# Mutations in a nanobody against the fimbrin CH domain

The target was a calponin-homology (CH) domain of fimbrin from Dictyostelium discoideum.

Target sequence: LPVEEILLRWFNYHLAAAGSQRRVKNFSGDIKDSECYTILLKQIAPKDAGVETSALNISNLDQRAVKVLENADKLGCKKFLKPKDIVTGFQKLNLAFVANLFNTHP

Starting nanobody, numbered sequentially along the chain: EVQLVESGGGLVQPGRSLTLSCAASGFNVEYDETGWYRQAPGKQRELVAAIRAGSTNYADSVKGRFTISRDNAKNSIYLQMNSLRPEDTALYYCARISPGGNPDDNVWGQGTQVTVSS

The two are predicted to dock like this:
């Protein structure tokens, strides 16, 4: 099973467990609005990490992406992804970011 | 199983107010788009108001009179209807709105009747 498919299945498992109908089929177009990332980070975070879903209340996509990365930093995840990489759907960097999340919070 | 249960409909005089409630289960109202549709006799079901991820959307005919809101703790959505008119008479449905935009993929409640009449 390709690594991308494993990560998509893992991501979608958590989206479903959170009660969302959203699913991701890629790490490009489907992650641009930061909603799936926001749900994922809340699902995988320890309850005392302070990860929030407040990005969902922000309309500006650049600001949403900034908030996503702030939440990821609370999980101690490596910060190589920039907000524009989320908003533009840069697949290689988003794939690497999701892989890092998976490896540190399976 | 996704379910939506509307309440709060009734008979009201023109110019008065009414609040509709929708209790959702089987999904999280914070994460999915939800809203209210209405269907008057002989007409097609039309969107009244939707709420999603920090934004709201309203039909032109209800802007300024109706307000949609959400209570994440109760997993519920509401429709505050002010300055009601006879043309607001309809069966009002709560819905989980499909991200694909096809109403056939929405999940619907049973509906609650609102009648605005002297």
């Amino acid at each position: 099973l390709p690594v991308e498919e494993i990560l998509l299945r893992w991501f979608n498992y958590h989206l479903a467990a959170a009660g969302s109908q959203r699913r991701v089929k890629n790490f490009s177009g489907d992650i641009k609005d930061s909603e799936c990332y926001t749900i994922l980070l809340k699902q995988i975070a320890p309850k005392d990490a302070g990860v929030e879903t407040s990005a969902l209340n922000i309309s500006n996509l650049d600001q949403r992406a900034v908030k996503v990365l702030e939440n990821a930093d609370k999980l101690g995840c490596k910060k190589f992804l920039k907000p524009k990489d989320i908003v533009t759907g840069f697949q290689k960097l988003n794939l690497a970011f999701v892989a890092n999340l998976f490896n540190t919070h399976p | 199983e996704v379910q939506l249960v509307e309440s709060g409909g009734g008979l009201v005089q023109p110019g008065r107010s009414l609040t509709l409630s929708c209790a959702a289960s089987g999904f999280n109202v914070e994460y999915d788009e939800t809203g209210w549709y209405r269907q008057a006799p002989g007409k097609q079901r039309e969107l009244v108001a939707a709420i999603r991820a920090g934004s709201t959307n309203y039909a032109d005919s209800v802007k300024g009179r109706f307000t949609i809101s959400r209570d994440n703790a109760k997993n519920s959505i509401y429709l505050q209807m002010n300055s009601l008119r006879p043309e607001d008479t309809a069966l009002y449905y709560c819905a989980r709105i499909s991200p694909g935009g096809n109403p056939d993929d929405n999940v619907w409640g049973q509906g609650t009747q609102v009648t605005v009449s002297s």

The structures and binding outcomes here are all predictions, with no experimental measurement behind them.

Round 1. With N to T at position 28, in CDR1, the binder was expected to bind far less tightly. N28 had rested against target G19, joined to it by a hydrogen bond between backbones, and the variant could not be placed reliably. Threonine branches close to the main chain and may have disfavored the loop shape that this bond needed.

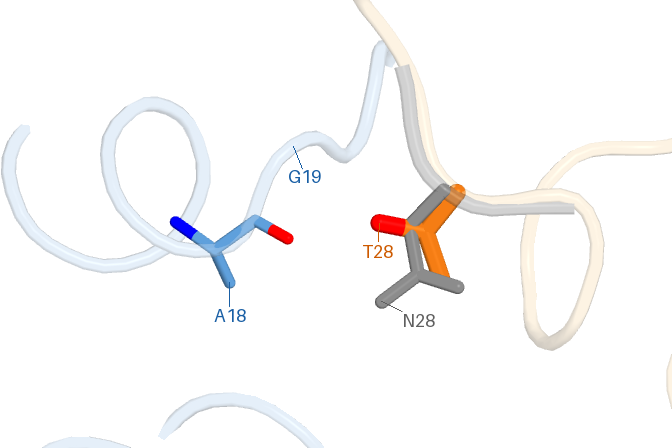
N to T at position 28 on the earlier pose, with the old side chain gray, the new one orange, and target A18 and G19 blue. These views use one predicted model apiece and draw its polar contacts as dashes; the description keeps to bonds found in a majority of the models.

Round 2. For Y to L at position 31 in CDR1, together with R to E at position 52 in CDR2, the model expected binding to fall sharply. Y31 had lain against target A18, S20, I39, T53 and L56, while R52 had formed a salt bridge with target E35, close to the like-charged R22. No dependable pose emerged. Leucine may have been too small for that patch, or glutamate repelled by E35, but the effects could not be separated.

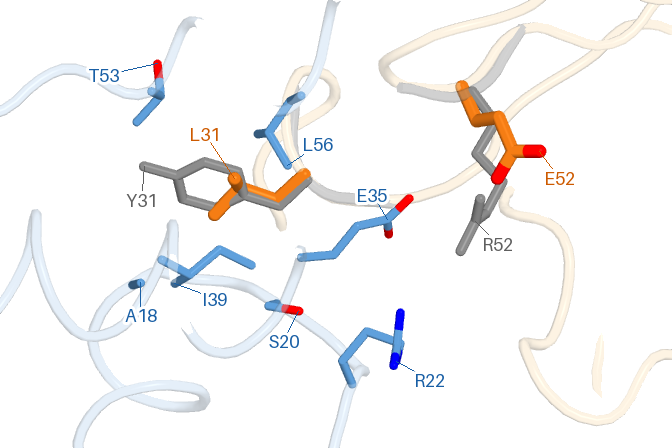
Y to L at position 31 and R to E at position 52, overlaid on the earlier pose near target R22, E35, I39 and L56.

Round 3. Following P to T at position 99, in CDR3, the complex was predicted to be more stable, and this variant became the baseline. Threonine leaned on target Q21 as proline had, while binder R96 lost its hydrogen bond to Q21. These contacts did not explain the gain, though removing the proline ring may have let the loop settle more comfortably.

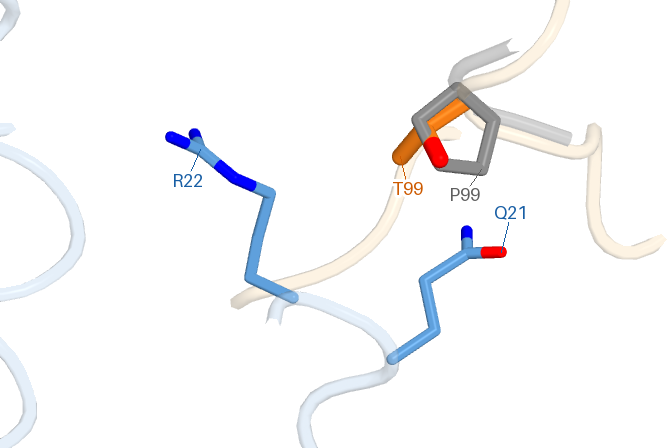
P to T at position 99, beside target Q21 and R22.

Round 4. With G to E at position 54 in CDR2 and I to T at position 97 in CDR3, one would have expected much weaker binding than the baseline's. G54 had grazed target L56 and N57, and the I97 backbone had hydrogen-bonded to target Q21. The variant's placement was uncertain, and either the loss of a flexible glycine or a disturbance of CDR3 could have been responsible.

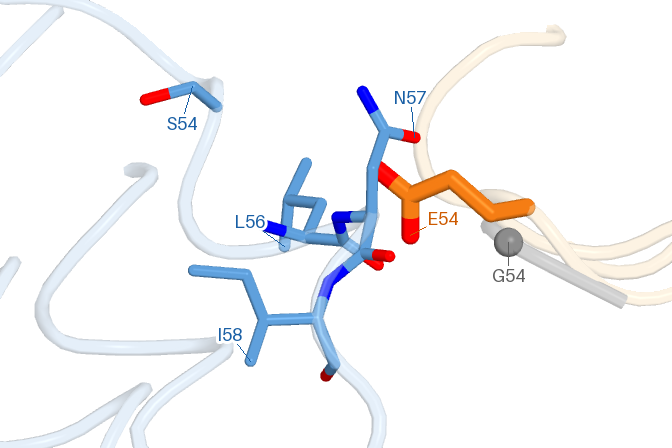
G to E at position 54, overlaid on the earlier pose near target L56 and N57.

Round 5. Introduced into the baseline, N to Y at position 57 of the binder produced a large predicted loss in binding. This CDR2 asparagine had made no consistent contact with the target, yet the tyrosine variant had no convincing binding mode. The contacts offered no explanation.

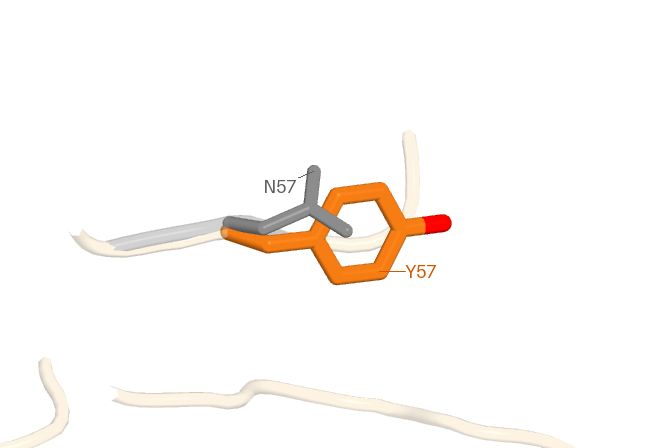
N to Y at position 57 on the earlier pose, with no target residue near enough to draw.

Round 6. The variant with N to T at position 28, now alongside T99, was again computed to bind far more weakly. N28 had still held target G19 through packing and a backbone hydrogen bond, and threonine again left the pose unresolved. The penalty thus appeared with either proline or threonine at 99.

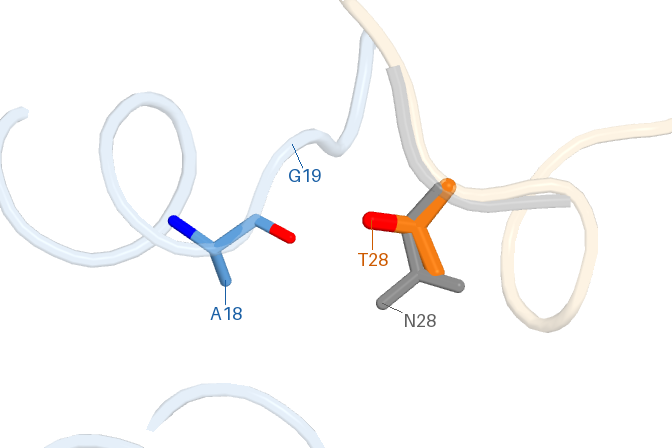
N to T at position 28, superimposed on the earlier pose by target A18 and G19.

Round 7. With D to N at position 32, in CDR1, the binder was expected to bind more tightly, and the mutation joined the baseline. Aspartate had sat against target S20 and Q21, hydrogen-bonding to the Q21 backbone. Asparagine bonded to the backbones of both G19 and Q21, and to the Q21 side chain. An amide can donate hydrogen bonds as well as accept them, which probably suited this target loop better than a carboxylate of the same size.

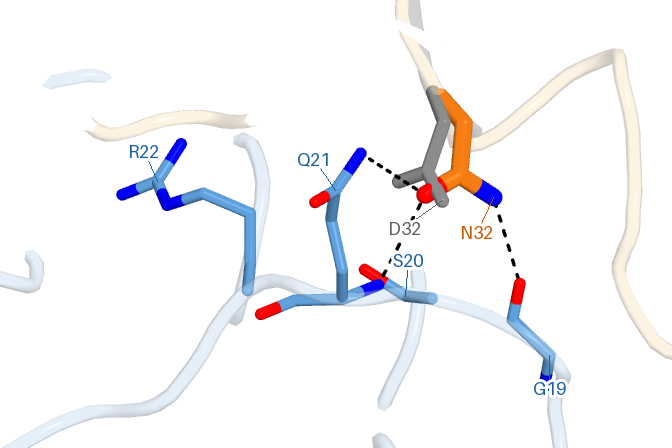
D to N at position 32, with target G19, S20, Q21 and R22.

Round 8. For R to K at position 52, the model expected binding roughly to hold, and the baseline kept arginine. Lysine only brushed target E35, giving up both the salt bridge and the close approach to target R22. The lost attraction and the relieved repulsion may have offset each other.

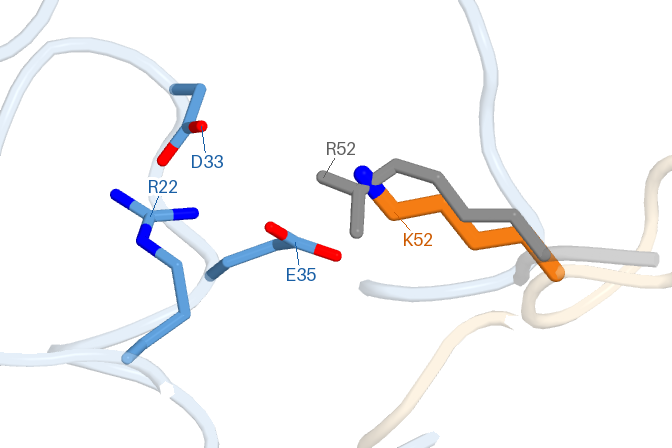
R to K at position 52, near target R22, D33 and E35.

Round 9. Following S to A at position 98, in CDR3, the modelled complex was about equally stable, and the mutation was not kept. Both residues made only glancing contact with target Q21, suggesting that the serine hydroxyl contributed little.

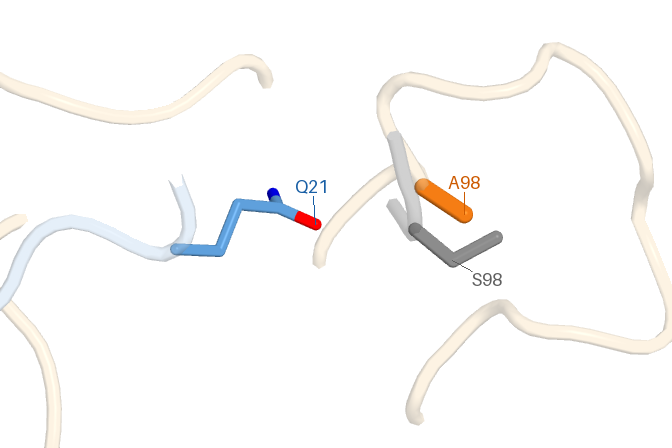
S to A at position 98, beside target Q21.

Round 10. One would have expected the variant with N to R at position 32 to bind far more weakly than the baseline. N32 had hydrogen-bonded to target G19 and Q21, whereas arginine yielded no trustworthy pose. Its long, charged side chain probably could not fit where a short amide had met the target backbone.

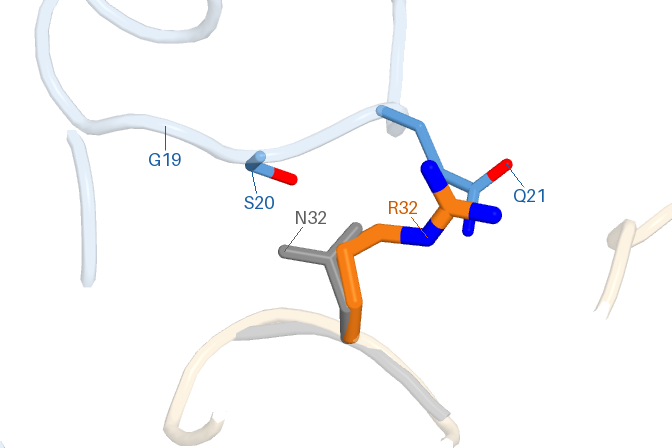
N to R at position 32, overlaid on the earlier pose by target G19, S20 and Q21.

Round 11. Introduced into the baseline, T to Q at position 99 produced essentially no net change in predicted binding, so threonine stayed. Glutamine preserved the packing against target Q21, reached R22 and added a hydrogen bond to the Q21 backbone. The cost of ordering and desolvating a flexible polar side chain may have cancelled those additions.

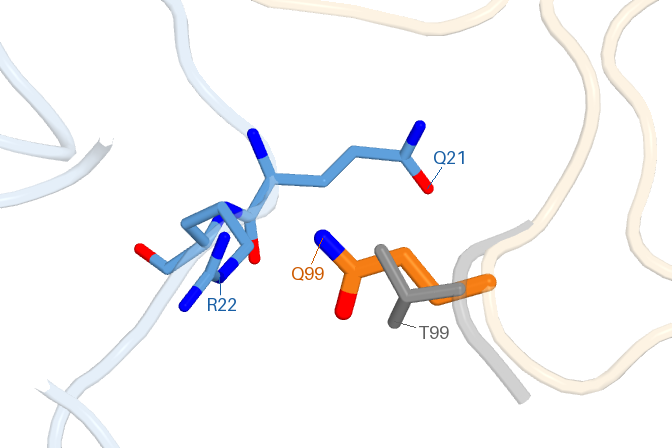
T to Q at position 99, with target Q21 and R22.

Round 12. All told, the variant with A to G at position 53 and T to L at position 99 was predicted to bind more strongly, and both mutations entered the baseline. In CDR2, A53 had pressed against target L56, whereas glycine only skimmed L56 and N57. Leucine extended the packing at 99 from target Q21 to R22, perhaps covering their aliphatic portions more cheaply than glutamine had. Neither mutation was tried alone, so the gain could not be assigned.

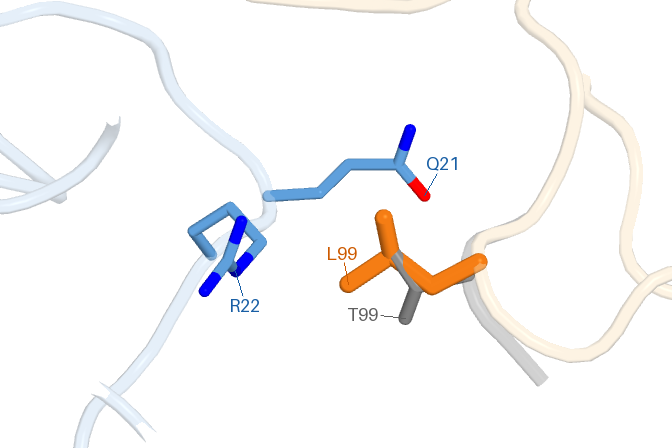
T to L at position 99, with target Q21 and R22.

Round 13. With G to Y at position 53, the binder was expected to bind about as tightly, and glycine was retained. Where glycine had hardly met the target, tyrosine lay against target E35 and L56 and hydrogen-bonded to E35. The backbone of binder G54 also gained a bond to target N57. There was evidently room for a ring, but the extra contacts brought no clear benefit.

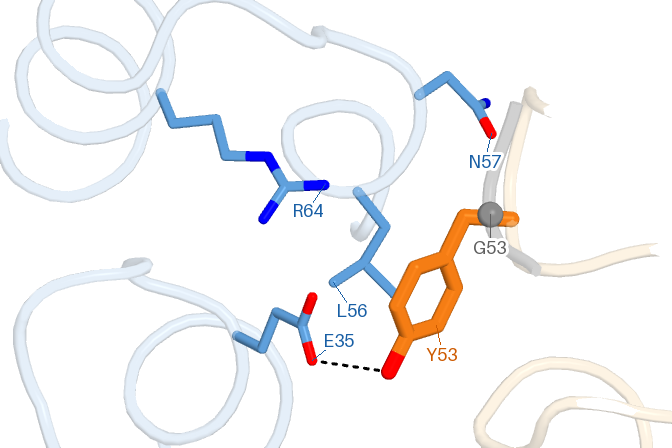
G to Y at position 53, among target E35, L56, N57 and R64.

Round 14. For G to T at position 100, in CDR3, the model expected binding to fall steeply. Neither residue made a lasting contact with the target, so the contacts did not account for this. Glycine may have allowed a turn in the loop that threonine could not easily adopt.

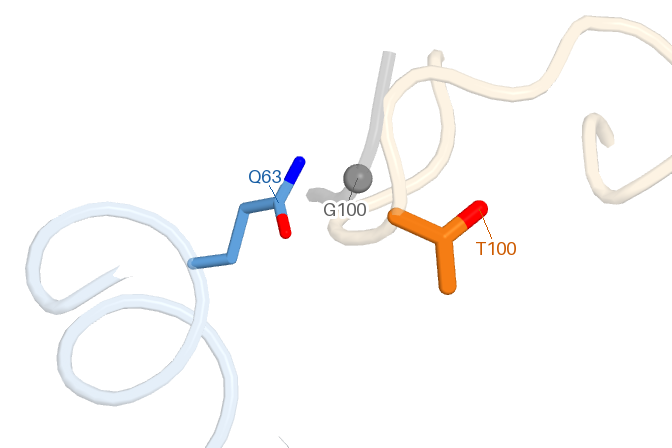
G to T at position 100 near target Q63, with the old binder laid onto the new pose.

Round 15. Following R to Q at position 52, the complex was predicted to be much less stable. Arginine had paired with target E35 beside R22, and the glutamine variant could not be positioned with confidence. Lost charge was one candidate cause, but lysine had managed without the salt bridge.

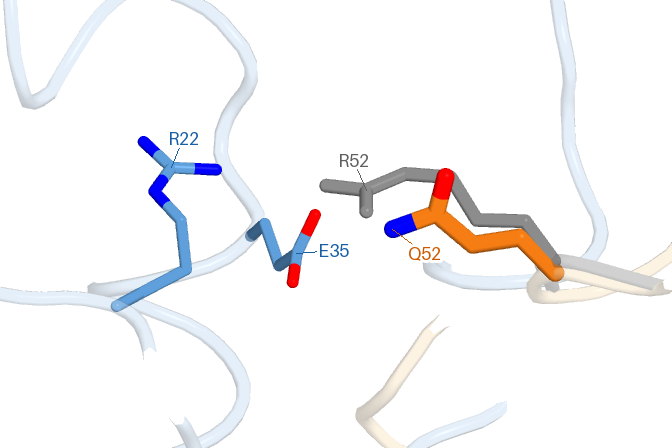
R to Q at position 52, superimposed on the earlier pose by target R22 and E35.

Round 16. With F to N at position 27, in CDR1, one would have expected far weaker binding than the baseline's. Phenylalanine had only grazed target G19, and asparagine made no persistent contact. Meanwhile binder N32 came to rest against target S20 and lost its hydrogen bond to the Q21 side chain. This suggested that the ring mattered indirectly, by supporting the shape of CDR1.

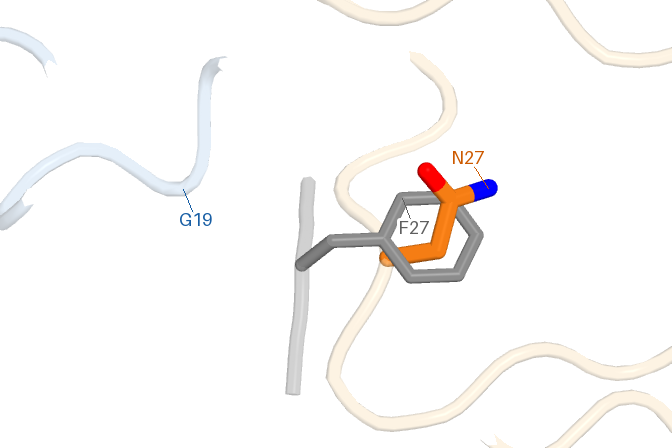
F to N at position 27, near target G19.

Round 17. Introduced into the baseline, R to N at position 52 left predicted binding about the same, and was not carried forward. Asparagine had no regular contact with target E35, R22 or anything else on the domain. Neither the salt bridge nor the positive charge therefore seemed essential, and lost charge alone could not explain the result with glutamine.

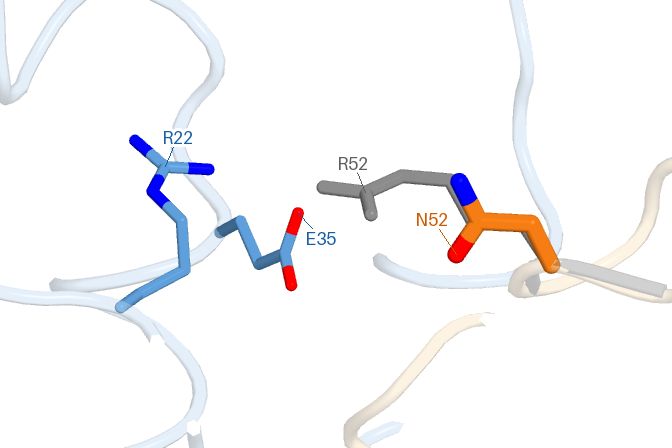
R to N at position 52, with target R22 and E35.

Round 18. The variant with F to I at position 27 was computed to bind the target far more weakly. Although F27 had made only marginal contact with target G19, isoleucine left no reliable pose. Hydrophobicity alone apparently did not suffice, and both substitutions here pointed to a structural role for the ring.

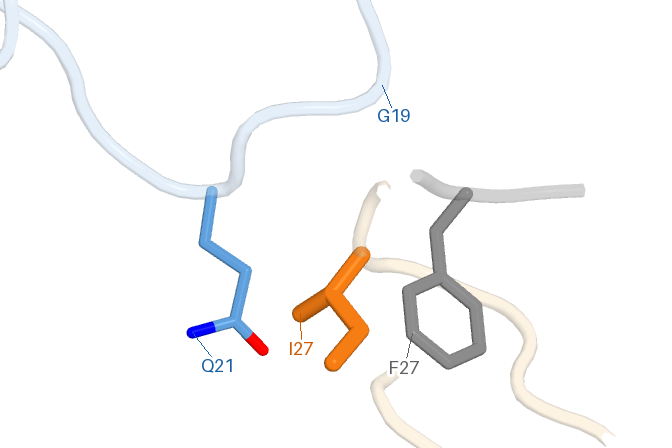
F to I at position 27, overlaid on the earlier pose near target G19 and Q21.

Round 19. With R to Y at position 52, the binder was expected to bind much less tightly. Arginine had bridged to target E35, while the tyrosine variant had no well-defined placement. A rigid ring may have fitted poorly near E35 and R22, but neither size nor charge alone explained why lysine and asparagine were tolerated and glutamine and tyrosine were not.

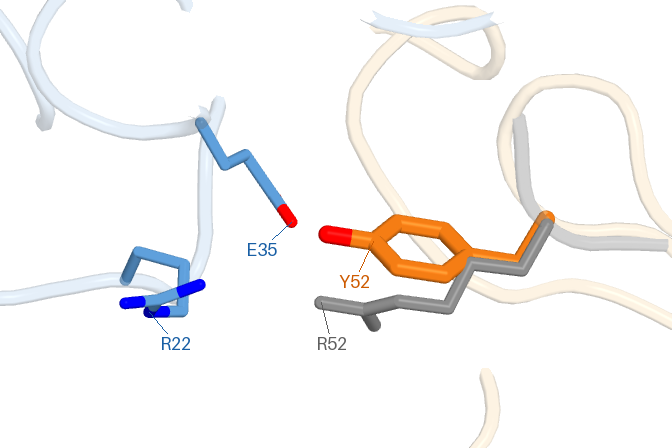
R to Y at position 52, overlaid on the earlier pose by target R22 and E35.

The best design overall came from round 12. It differed from the start by D to N at position 32, A to G at position 53 and P to L at position 99. It was predicted to bind far better than the starting nanobody, and its interface was modelled with confidence.

Final sequence: EVQLVESGGGLVQPGRSLTLSCAASGFNVEYNETGWYRQAPGKQRELVAAIRGGSTNYADSVKGRFTISRDNAKNSIYLQMNSLRPEDTALYYCARISLGGNPDDNVWGQGTQVTVSS

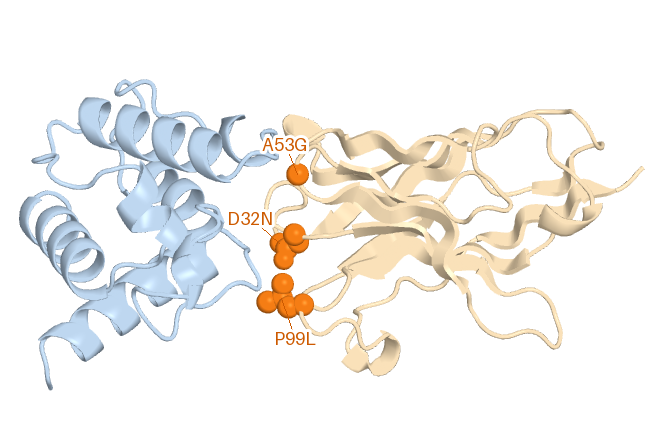
The whole final complex, with the target pale blue, the binder pale orange and the side chains that differ from the start as orange spheres.

Against this target, the predictions favored a binder that held the loop from G19 to R22 with both CDR1 and CDR3. In CDR1, that meant asparagine at 28, its backbone paired with target G19, and a short neutral amide at 32 bonding to G19 and Q21. Binder Y31 spread its ring across target A18, S20, I39, T53 and L56, although it was never mutated alone. In CDR3, R96 and the I97 backbone met target Q21. At 99, threonine was preferred to proline, and leucine against Q21 and R22 did better still when accompanied by glycine at 53.

The predictions also favored keeping binder F27, N57 and G100, despite their scant or absent contact with the target. Position 52 accepted arginine, lysine or asparagine, while glutamine and tyrosine there were changes to avoid, as were threonine at 28 and arginine at 32. Additional contacts, such as those from tyrosine at 53 or glutamine at 99, were not in themselves enough to improve predicted binding.